# Substitutions in a minibinder against TusB

The binder covered a largely hydrophobic surface of the sulfurtransferase complex subunit TusB, where a helix lies beside the C-terminal strand and polar and charged residues line the rim. No binding was measured; all structures and effects described here came from structure prediction.

Target sequence: MGSVGFLVTKSPSELSFKTFLDLLDIWCEEYLKVYLISNGIYAAMEGNRYSHTIREISRTGNVFARKEDLMARGITREMLIDGVEVLEGLDRVVVDIMENLDMVFTF

Starting binder, 85 residues: MDKIKEKFRKVWKIFSDHAHDEKDYREAVNGLMGMIKAPEEAGIKFYEEDKEDIKKKVRGEDMEILLDVIEEQKKKYEKKLKKLQ

Modelled complex:
């Protein structure tokens, strides 16, 4: 089992976000990629209740937030957790899901 | 293999325990599909050992789709084994 991806569309306040974190804990020893899109980008912001968990994961450069979703909500780079990478569009996400990740979970 | 299968069992337990409404149920079924589609035989083995619990919690229409996915994964694994011969 090589790589596991998490596509997160729901905010930290939703129940599905807790499910994501519980699964993340199961896969903590694997190569992980976390794509925060739609309301999931709120998990990329400093000061959210899980920001320390997201920061730990992002230290290896594997947490991504979609630029378009950030712009739609007025979120600037300065408001984000360090280490979160901003992606333009979804092309890399689609390629990773189809070709590079062994398994993907969506929330 | 046994380690991966045990992780799948834990994932399924988390999904099924958290399935409070239709949206959560859909996430659980999608997660199950993803585990069965994983490379190697781990997803197939997890299904074969845990299928009675899966059948209790997965509705018939989703179960039909799941069985199709399982059949396709078995064919892929068999094809991969033939290439190694």
């Amino acid at each position: 089992m090589g790589s596991v991806g998490f596509l997160v569309t729901k905010s930290p306040s939703e129940l599905s976000f807790k499910t994501f974190l519980d699964l993340l804990d199961i896969w903590c020893e694997e190569y992980l990629k976390v794509y925060l899109i739609s309301n999931g980008i709120y998990a990329a912001m400093e000061g959210n209740r899980y920001s320390h968990t997201i920061r730990e994961i992002s230290r290896t450069g594997n947490v991504f937030a979609r630029k378009e979703d950030l712009m739609a909500r007025g979120i600037t780079r300065e408001m984000l957790i360090d280490g979160v990478e901003v992606l333009e569009g979804l092309d890399r996400v689609v390629v990773d899901i189809m070709e590079n990740l062994d398994m993907v979970f969506t929330f | 293999m046994d380690k991966i299968k045990e992780k799948f069992r834990k994932v399924w337990k988390i999904f099924s325990d958290h399935a409070h409404d239709e949206k959560d149920y859909r996430e659980a079924v999608n997660g199950l599909m993803g585990m069965i589609k994983a490379p190697e035989e781990a997803g197939i083995k997890f299904y074969e050992e845990d299928k009675e619990d899966i059948k209790k919690k997965v509705r018939g229409e989703d179960m039909e789709i799941l069985l199709d996915v399982i059949e396709e994964q078995k064919k892929k694994y068999e094809k991969k084994l033939k290439k190694l011969q």

The binder's first helix lay against target L23, I26, W27 and F105, while its second reached target K10, S16 and the strand. Each design was made from, and compared with, the best one so far, called the baseline.

## 1. I14→R/F15→L/E27→H

In the binder's first helix, I14 touched target D22, L23 and I26, and F15 touched target T19, L23, F105 and F107. In the second, E27 formed a salt bridge with target K10, hydrogen-bonded to target S16 and lay against target F107.

The design was a far poorer predicted binder and was dropped. It could not be placed reliably on the target. A charged arginine beside hydrophobic residues may have contributed, but no substitution was tested alone.

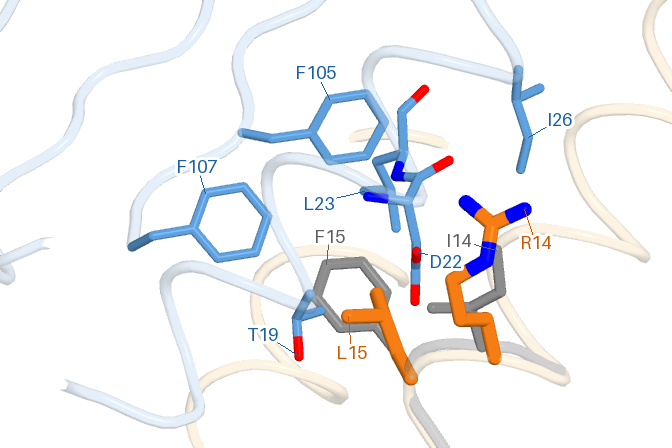
I14→R and F15→L overlaid on the earlier pose near target L23, I26, F105 and F107, with old side chains gray, new ones orange and target residues blue. These views use one predicted model apiece and draw its polar contacts as dashes; a bond that most other predictions lack is treated as absent in the text.

## 2. H20→I/E27→Q

Binder H20, in a loop, had no stable contact with the target, whereas E27 engaged target K10, S16 and F107.

This pair was predicted to diminish binding, so the baseline stayed. The binder's position was uncertain. Glutamine keeps glutamate's length without its charge, so losing the salt bridge with nothing to replace it was one possible cause.

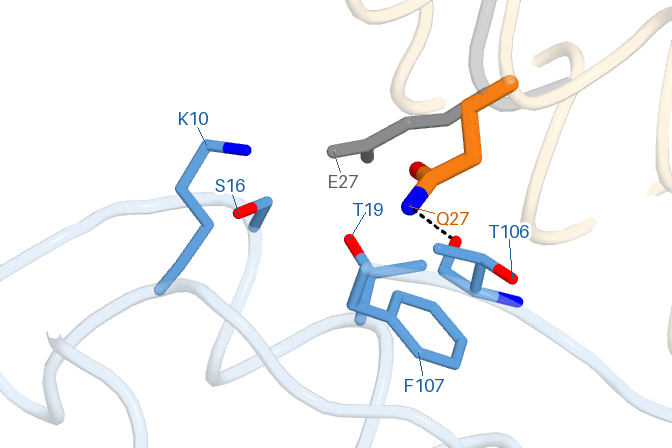
E27→Q with target K10, S16, T106 and F107.

## 3. E27→D/P39→T

Binder E27, the partner of target K10 and S16, was shortened, and threonine replaced the loop residue P39, which rested on target D102.

Predicted to bind much worse, the design was set aside. No dependable complex emerged. Aspartate may have been too short to reach the same partners, or the loop may have loosened without proline.

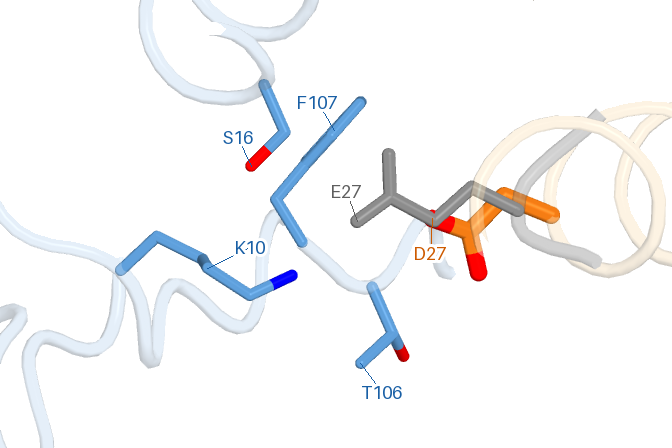
E27→D beside target K10, S16 and F107.

## 4. V11→L/E27→R

Binder V11 sat in the first helix among target L23, I26, W27 and F105, and binder E27 paired with target K10.

The result was a much poorer predicted binder, and the baseline held. With no trustworthy pose, the reasons were conjectural: leucine might have crowded a tight site, and arginine might have repelled the target's lysine.

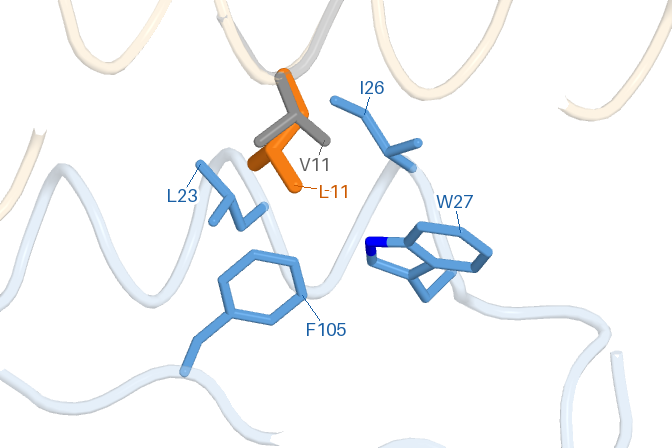
V11→L superimposed on the earlier pose among target L23, I26, W27 and F105.

## 5. F8→R/K23→E

F8, in the binder's first helix, nestled against target M1, W27 and M103. K23, in its second, lay alongside target K10.

Together the substitutions were predicted to diminish binding sharply, and neither was kept. The binding mode was unresolved. Arginine's polar head may have fitted badly among methionines and tryptophan, although its effect was not isolated.

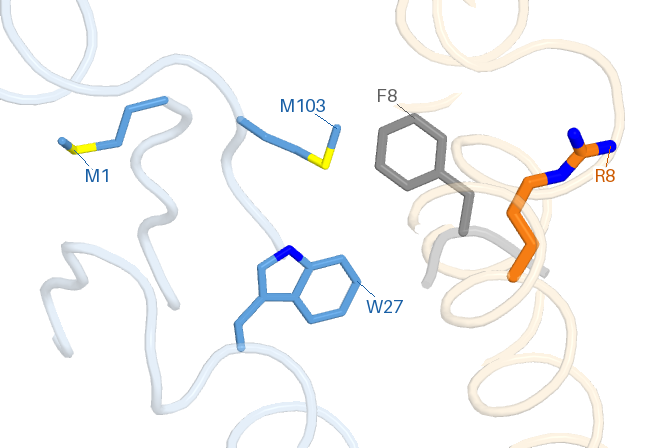
F8→R facing target M1, W27 and M103.

## 6. F8→G/K10→M

Binder F8 covered target M1, W27 and M103, and nearby binder K10 leaned on target I26.

This design was predicted to bind far worse and was discarded. It had no clear placement on the target. Glycine removes the side chain and tends to destabilize helices, either of which could have accounted for the loss.

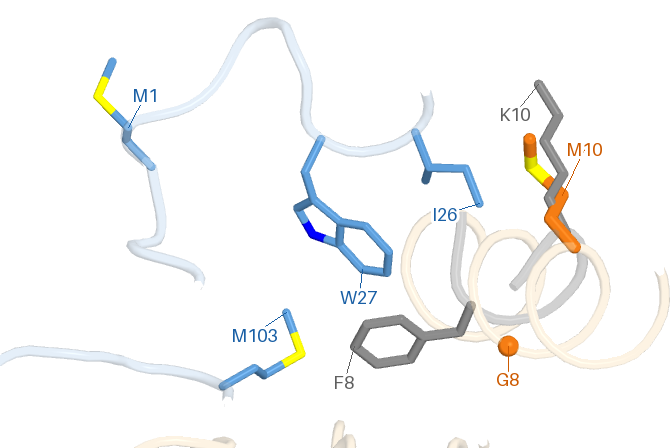
F8→G and K10→M with target M1, I26, W27 and M103.

## 7. I4→L/K10→F

Both positions were in the binder's first helix, I4 touching target M1 and K10 touching target I26.

A far poorer predicted binder resulted, leaving the starting design as the baseline. Both new side chains were plausible partners for hydrophobic residues, and without a reliable pose there were no contacts to explain the drop.

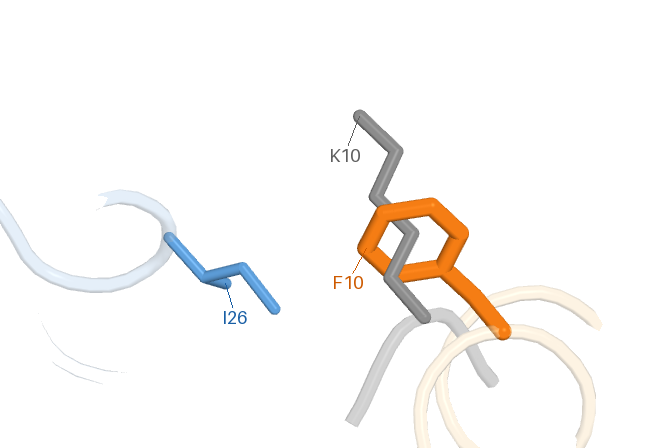
K10→F laid over the earlier pose next to target I26.

## 8. V11→S/K23→E/E27→N

Binder V11 was surrounded by target L23, I26, W27 and F105. Binder K23 and E27 both met target K10, with E27 also reaching target S16 and F107.

The combination was predicted to boost binding greatly and became the baseline. Binder S11 stayed against target L23 and hydrogen-bonded to target W27. Binder E23 took over the salt bridge to target K10, and N27 settled on target T106. Binder E40 gained packing and a backbone hydrogen bond with target M1.

Replacing a like charge with an opposite one beside target K10 may have made E27 dispensable, while serine supplied a polar partner for the tryptophan. The individual contributions could not be separated.

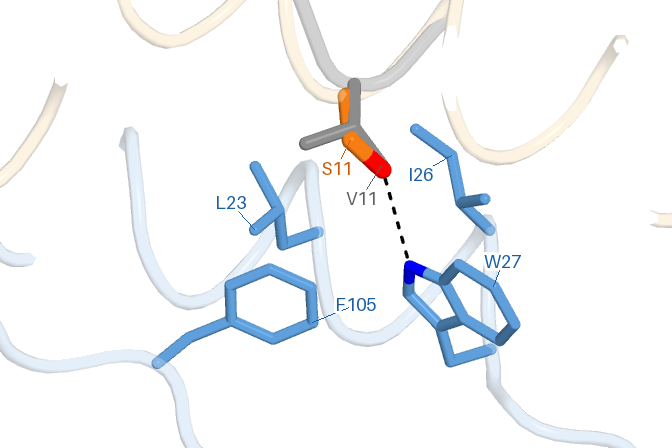
V11→S amid target L23, I26, W27 and F105.

## 9. F15→L/H18→N

Binder F15 spanned target T19, L23, F105 and F107. One helical turn along, H18 touched and hydrogen-bonded to target T19.

This was a better predicted binder, and both substitutions were carried forward. Binder L15 retained target L23, F105 and F107, while N18 only grazed target T19. Leucine may have fitted the hydrophobic patch more comfortably, but the reduced contacts did not themselves explain the gain.

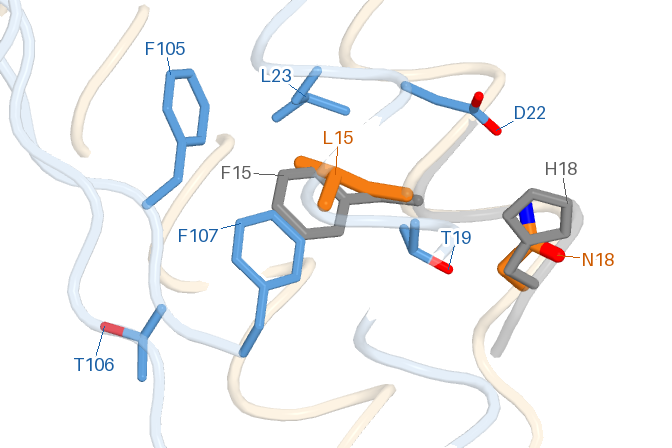
F15→L and H18→N near target T19, L23, F105 and F107.

## 10. F8→K/D24→E

Binder F8 contacted target M1, W27 and M103, and D24, in the second helix, hydrogen-bonded to target S16.

Predicted binding was essentially unchanged, and the baseline was retained. Binder K8 lay on target W27, and E24 preserved the hydrogen bond. Binder I4 moved from target M1 to W27, binder A38 replaced P39 against target D102, and binder I14 lost target I26. Lysine's aliphatic stem and this repacking may have compensated for the missing ring.

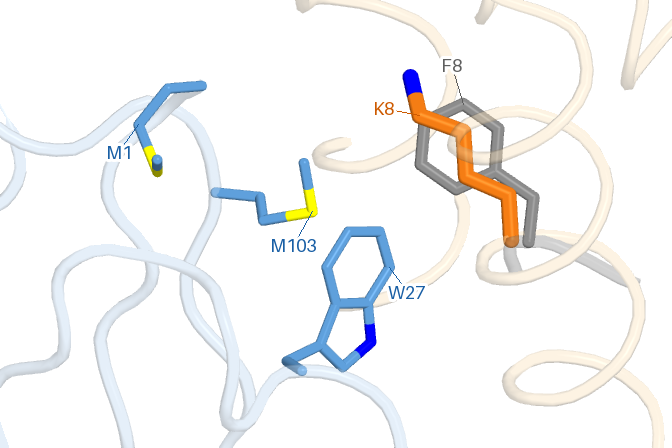
F8→K alongside target M1, W27 and M103.

## 11. M33→A/E40→Y

M33, in the binder's second helix, made no persistent target contact. E40, in its third, touched target M1 and hydrogen-bonded to that residue's backbone.

The design was predicted to bind much worse and was not adopted. Its position could not be established. Tyrosine may have been too bulky, or alanine may have removed support within the binder's own fold.

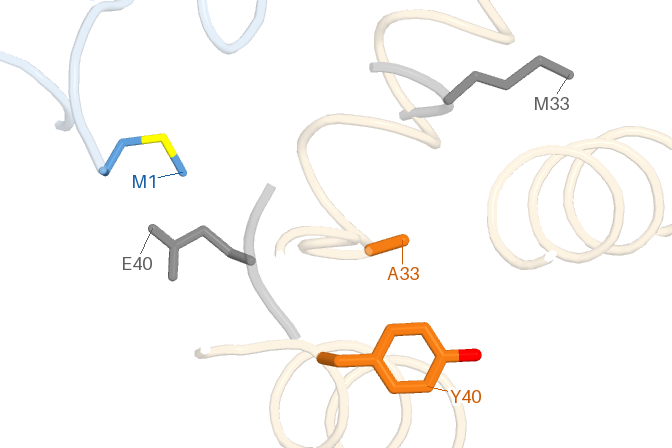
E40→Y and M33→A overlaid on the earlier pose, with target M1.

## 12. H20→S/D24→G/E40→S

Binder H20 had no regular target partner, D24 hydrogen-bonded to target S16, and E40 to the backbone of target M1.

These substitutions left predicted binding about level and were not kept. Binder S20 and G24 made no lasting contact, and S40 merely brushed target M1. Binder N18 gained packing on target T19, while N27 left target T106. Neither lost hydrogen bond seemed essential.

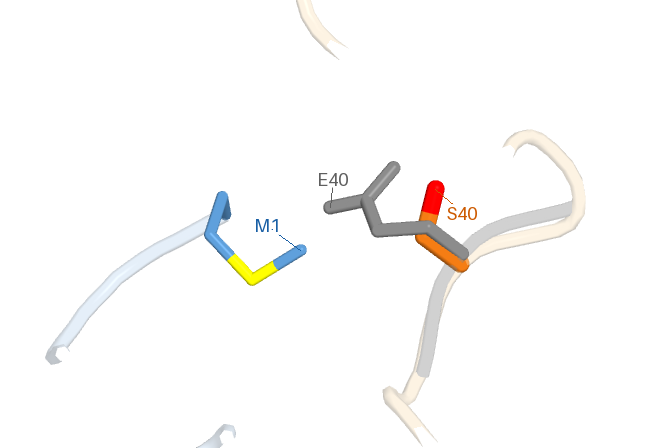
E40→S next to target M1.

## 13. K3→H/D24→A

K3, early in the binder's first helix, formed a salt bridge with target E29, and binder D24 hydrogen-bonded to target S16.

The design was predicted to bind about as well as the baseline, which stood. Neither new residue engaged the target consistently, and binder E40 lost hold of target M1. These peripheral polar contacts probably contributed little, as is common where water competes for them.

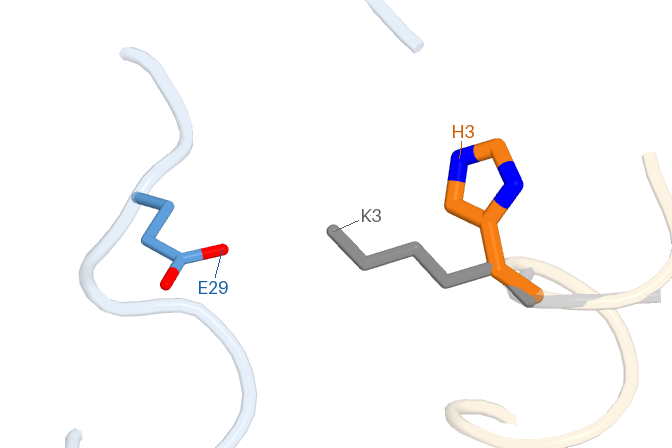
K3→H with target E29.

## 14. K10→H/L15→M

Binder K10 rested on target I26, and binder L15 on target L23, F105 and F107.

There was no appreciable change in predicted binding, and the baseline remained. Binder H10 still met target I26, while M15 kept target L23 and F105 but not F107. A flexible hydrophobic side chain of similar size apparently served about as well as leucine.

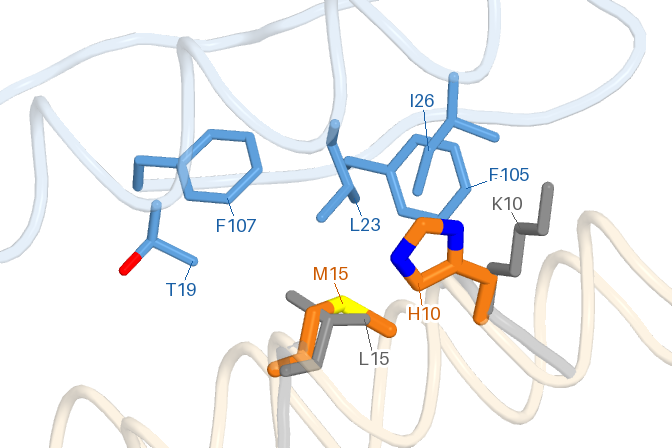
L15→M and K10→H near target L23, I26, F105 and F107.

## 15. P39→D/K80→R

The binder's loop residue P39 touched target D102. K80, in its fourth helix, had no sustained target contact.

The pair was predicted to boost binding and entered the baseline. Binder D39 only skimmed target M1, and R80 found no steady partner. Binder A38 now packed against target M1 and M103, while E40 released target M1. Removing proline may have let the end of the second helix settle against the methionines, though a contribution from R80 could not be excluded.

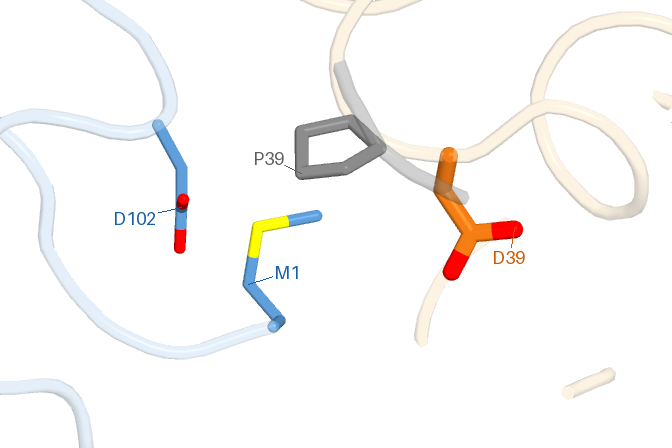
P39→D with target M1 and D102.

## 16. N18→Y/E23→I

Binder N18 was in marginal contact with target T19, and binder E23 held the salt bridge to target K10.

This design was a far poorer predicted binder and was rejected. No credible pose was obtained. Isoleucine removed the acidic partner of the target's lysine, a plausible cause, although the large tyrosine could also have interfered.

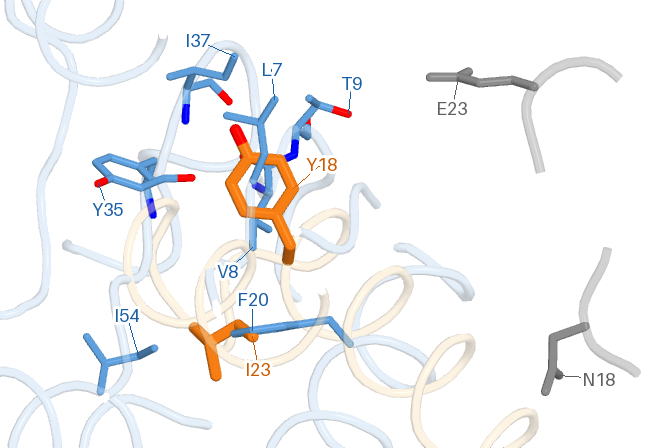
E23→I and N18→Y superimposed on the earlier pose, with target L7, V8, T9, F20 and Y35.

## 17. I14→R/L15→A

Binder I14 lay across target D22, L23 and I26, and its neighbor L15 across target L23, F105 and F107.

The substitutions were predicted to diminish binding severely, so the baseline was kept. The binder shifted: R14 touched target G74 and T76 and hydrogen-bonded to the G74 backbone, while A15 met target R73. Binder D24 lost target S16, and A38 lost target M1. Stripping hydrophobic bulk from adjacent positions probably removed an anchor for the first helix.

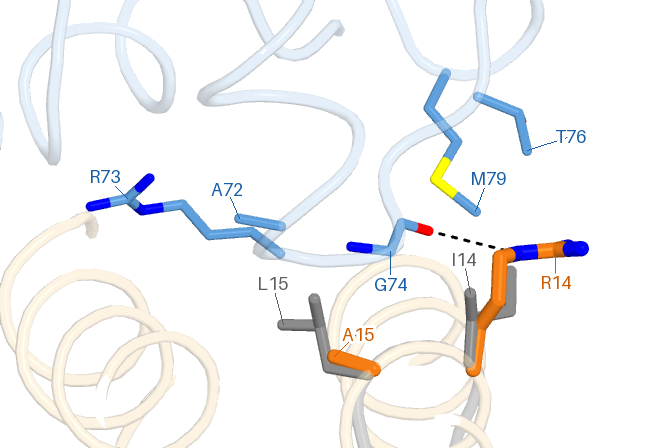
I14→R and L15→A near target R73, G74 and T76, with the old binder laid onto the new pose.

## 18. K10→M/I14→N

Binder K10 and I14 shared target I26, and I14 also reached target D22 and L23.

Predicted binding stayed about the same, and the substitutions were not carried forward. Binder M10 kept target I26, whereas N14 touched only target L23. With L15 in place, binder position 14 apparently tolerated a small, neutral polar residue.

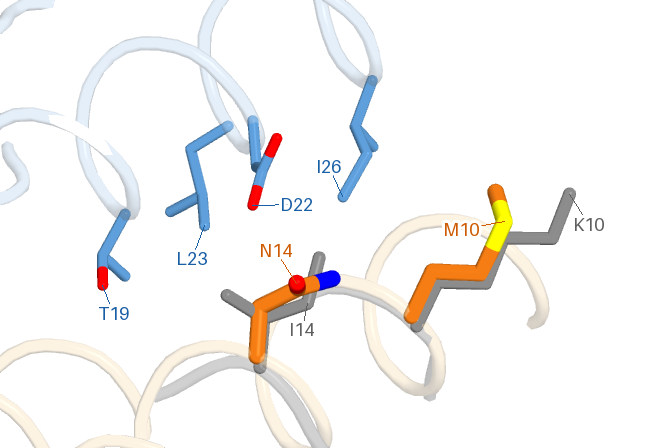
I14→N and K10→M beside target D22, L23 and I26.

## The final design and what the predictions favored

Design 15 was the best overall, a far better predicted binder than the start, with a confidently modelled interface. It carried V11→S/F15→L/H18→N/K23→E/E27→N/P39→D/K80→R.

Final sequence: MDKIKEKFRKSWKILSDNAHDEEDYRNAVNGLMGMIKADEEAGIKFYEEDKEDIKKKVRGEDMEILLDVIEEQKKKYEKRLKKLQ

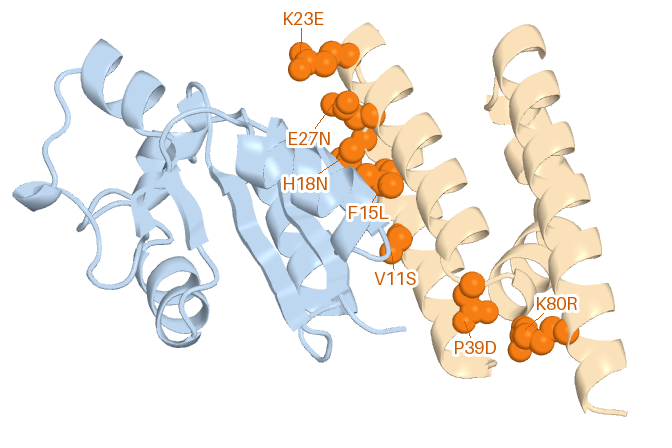
The final complex, with the target pale blue, the binder pale orange and side chains that differ from the start as orange spheres.

The predictions favored hydrophobic cover over the middle of the site: binder F8 on target M1, W27 and M103, leucine or methionine at binder position 15 on target L23 and F105, and binder M35 and A38 by target M103. At binder position 11, the best designs had a small serine hydrogen-bonded to target W27.

At the rim, they favored an acidic partner for target K10, best supplied by binder E23 alongside a neutral N27. Binder K7 paired with target E29 and E30 but was never varied. Binder positions 3 and 24 were permissive, and the later baselines accepted lysine at 8, histidine or methionine at 10, and asparagine at 14.

The predictions disfavored leaving target K10 without an acidic partner, as well as binders with arginine at 14, alanine at 15, glycine or arginine at 8, leucine at 11, phenylalanine at 10, or tyrosine at 18 or 40. Each of these came with other substitutions, so all remain inferences from combinations.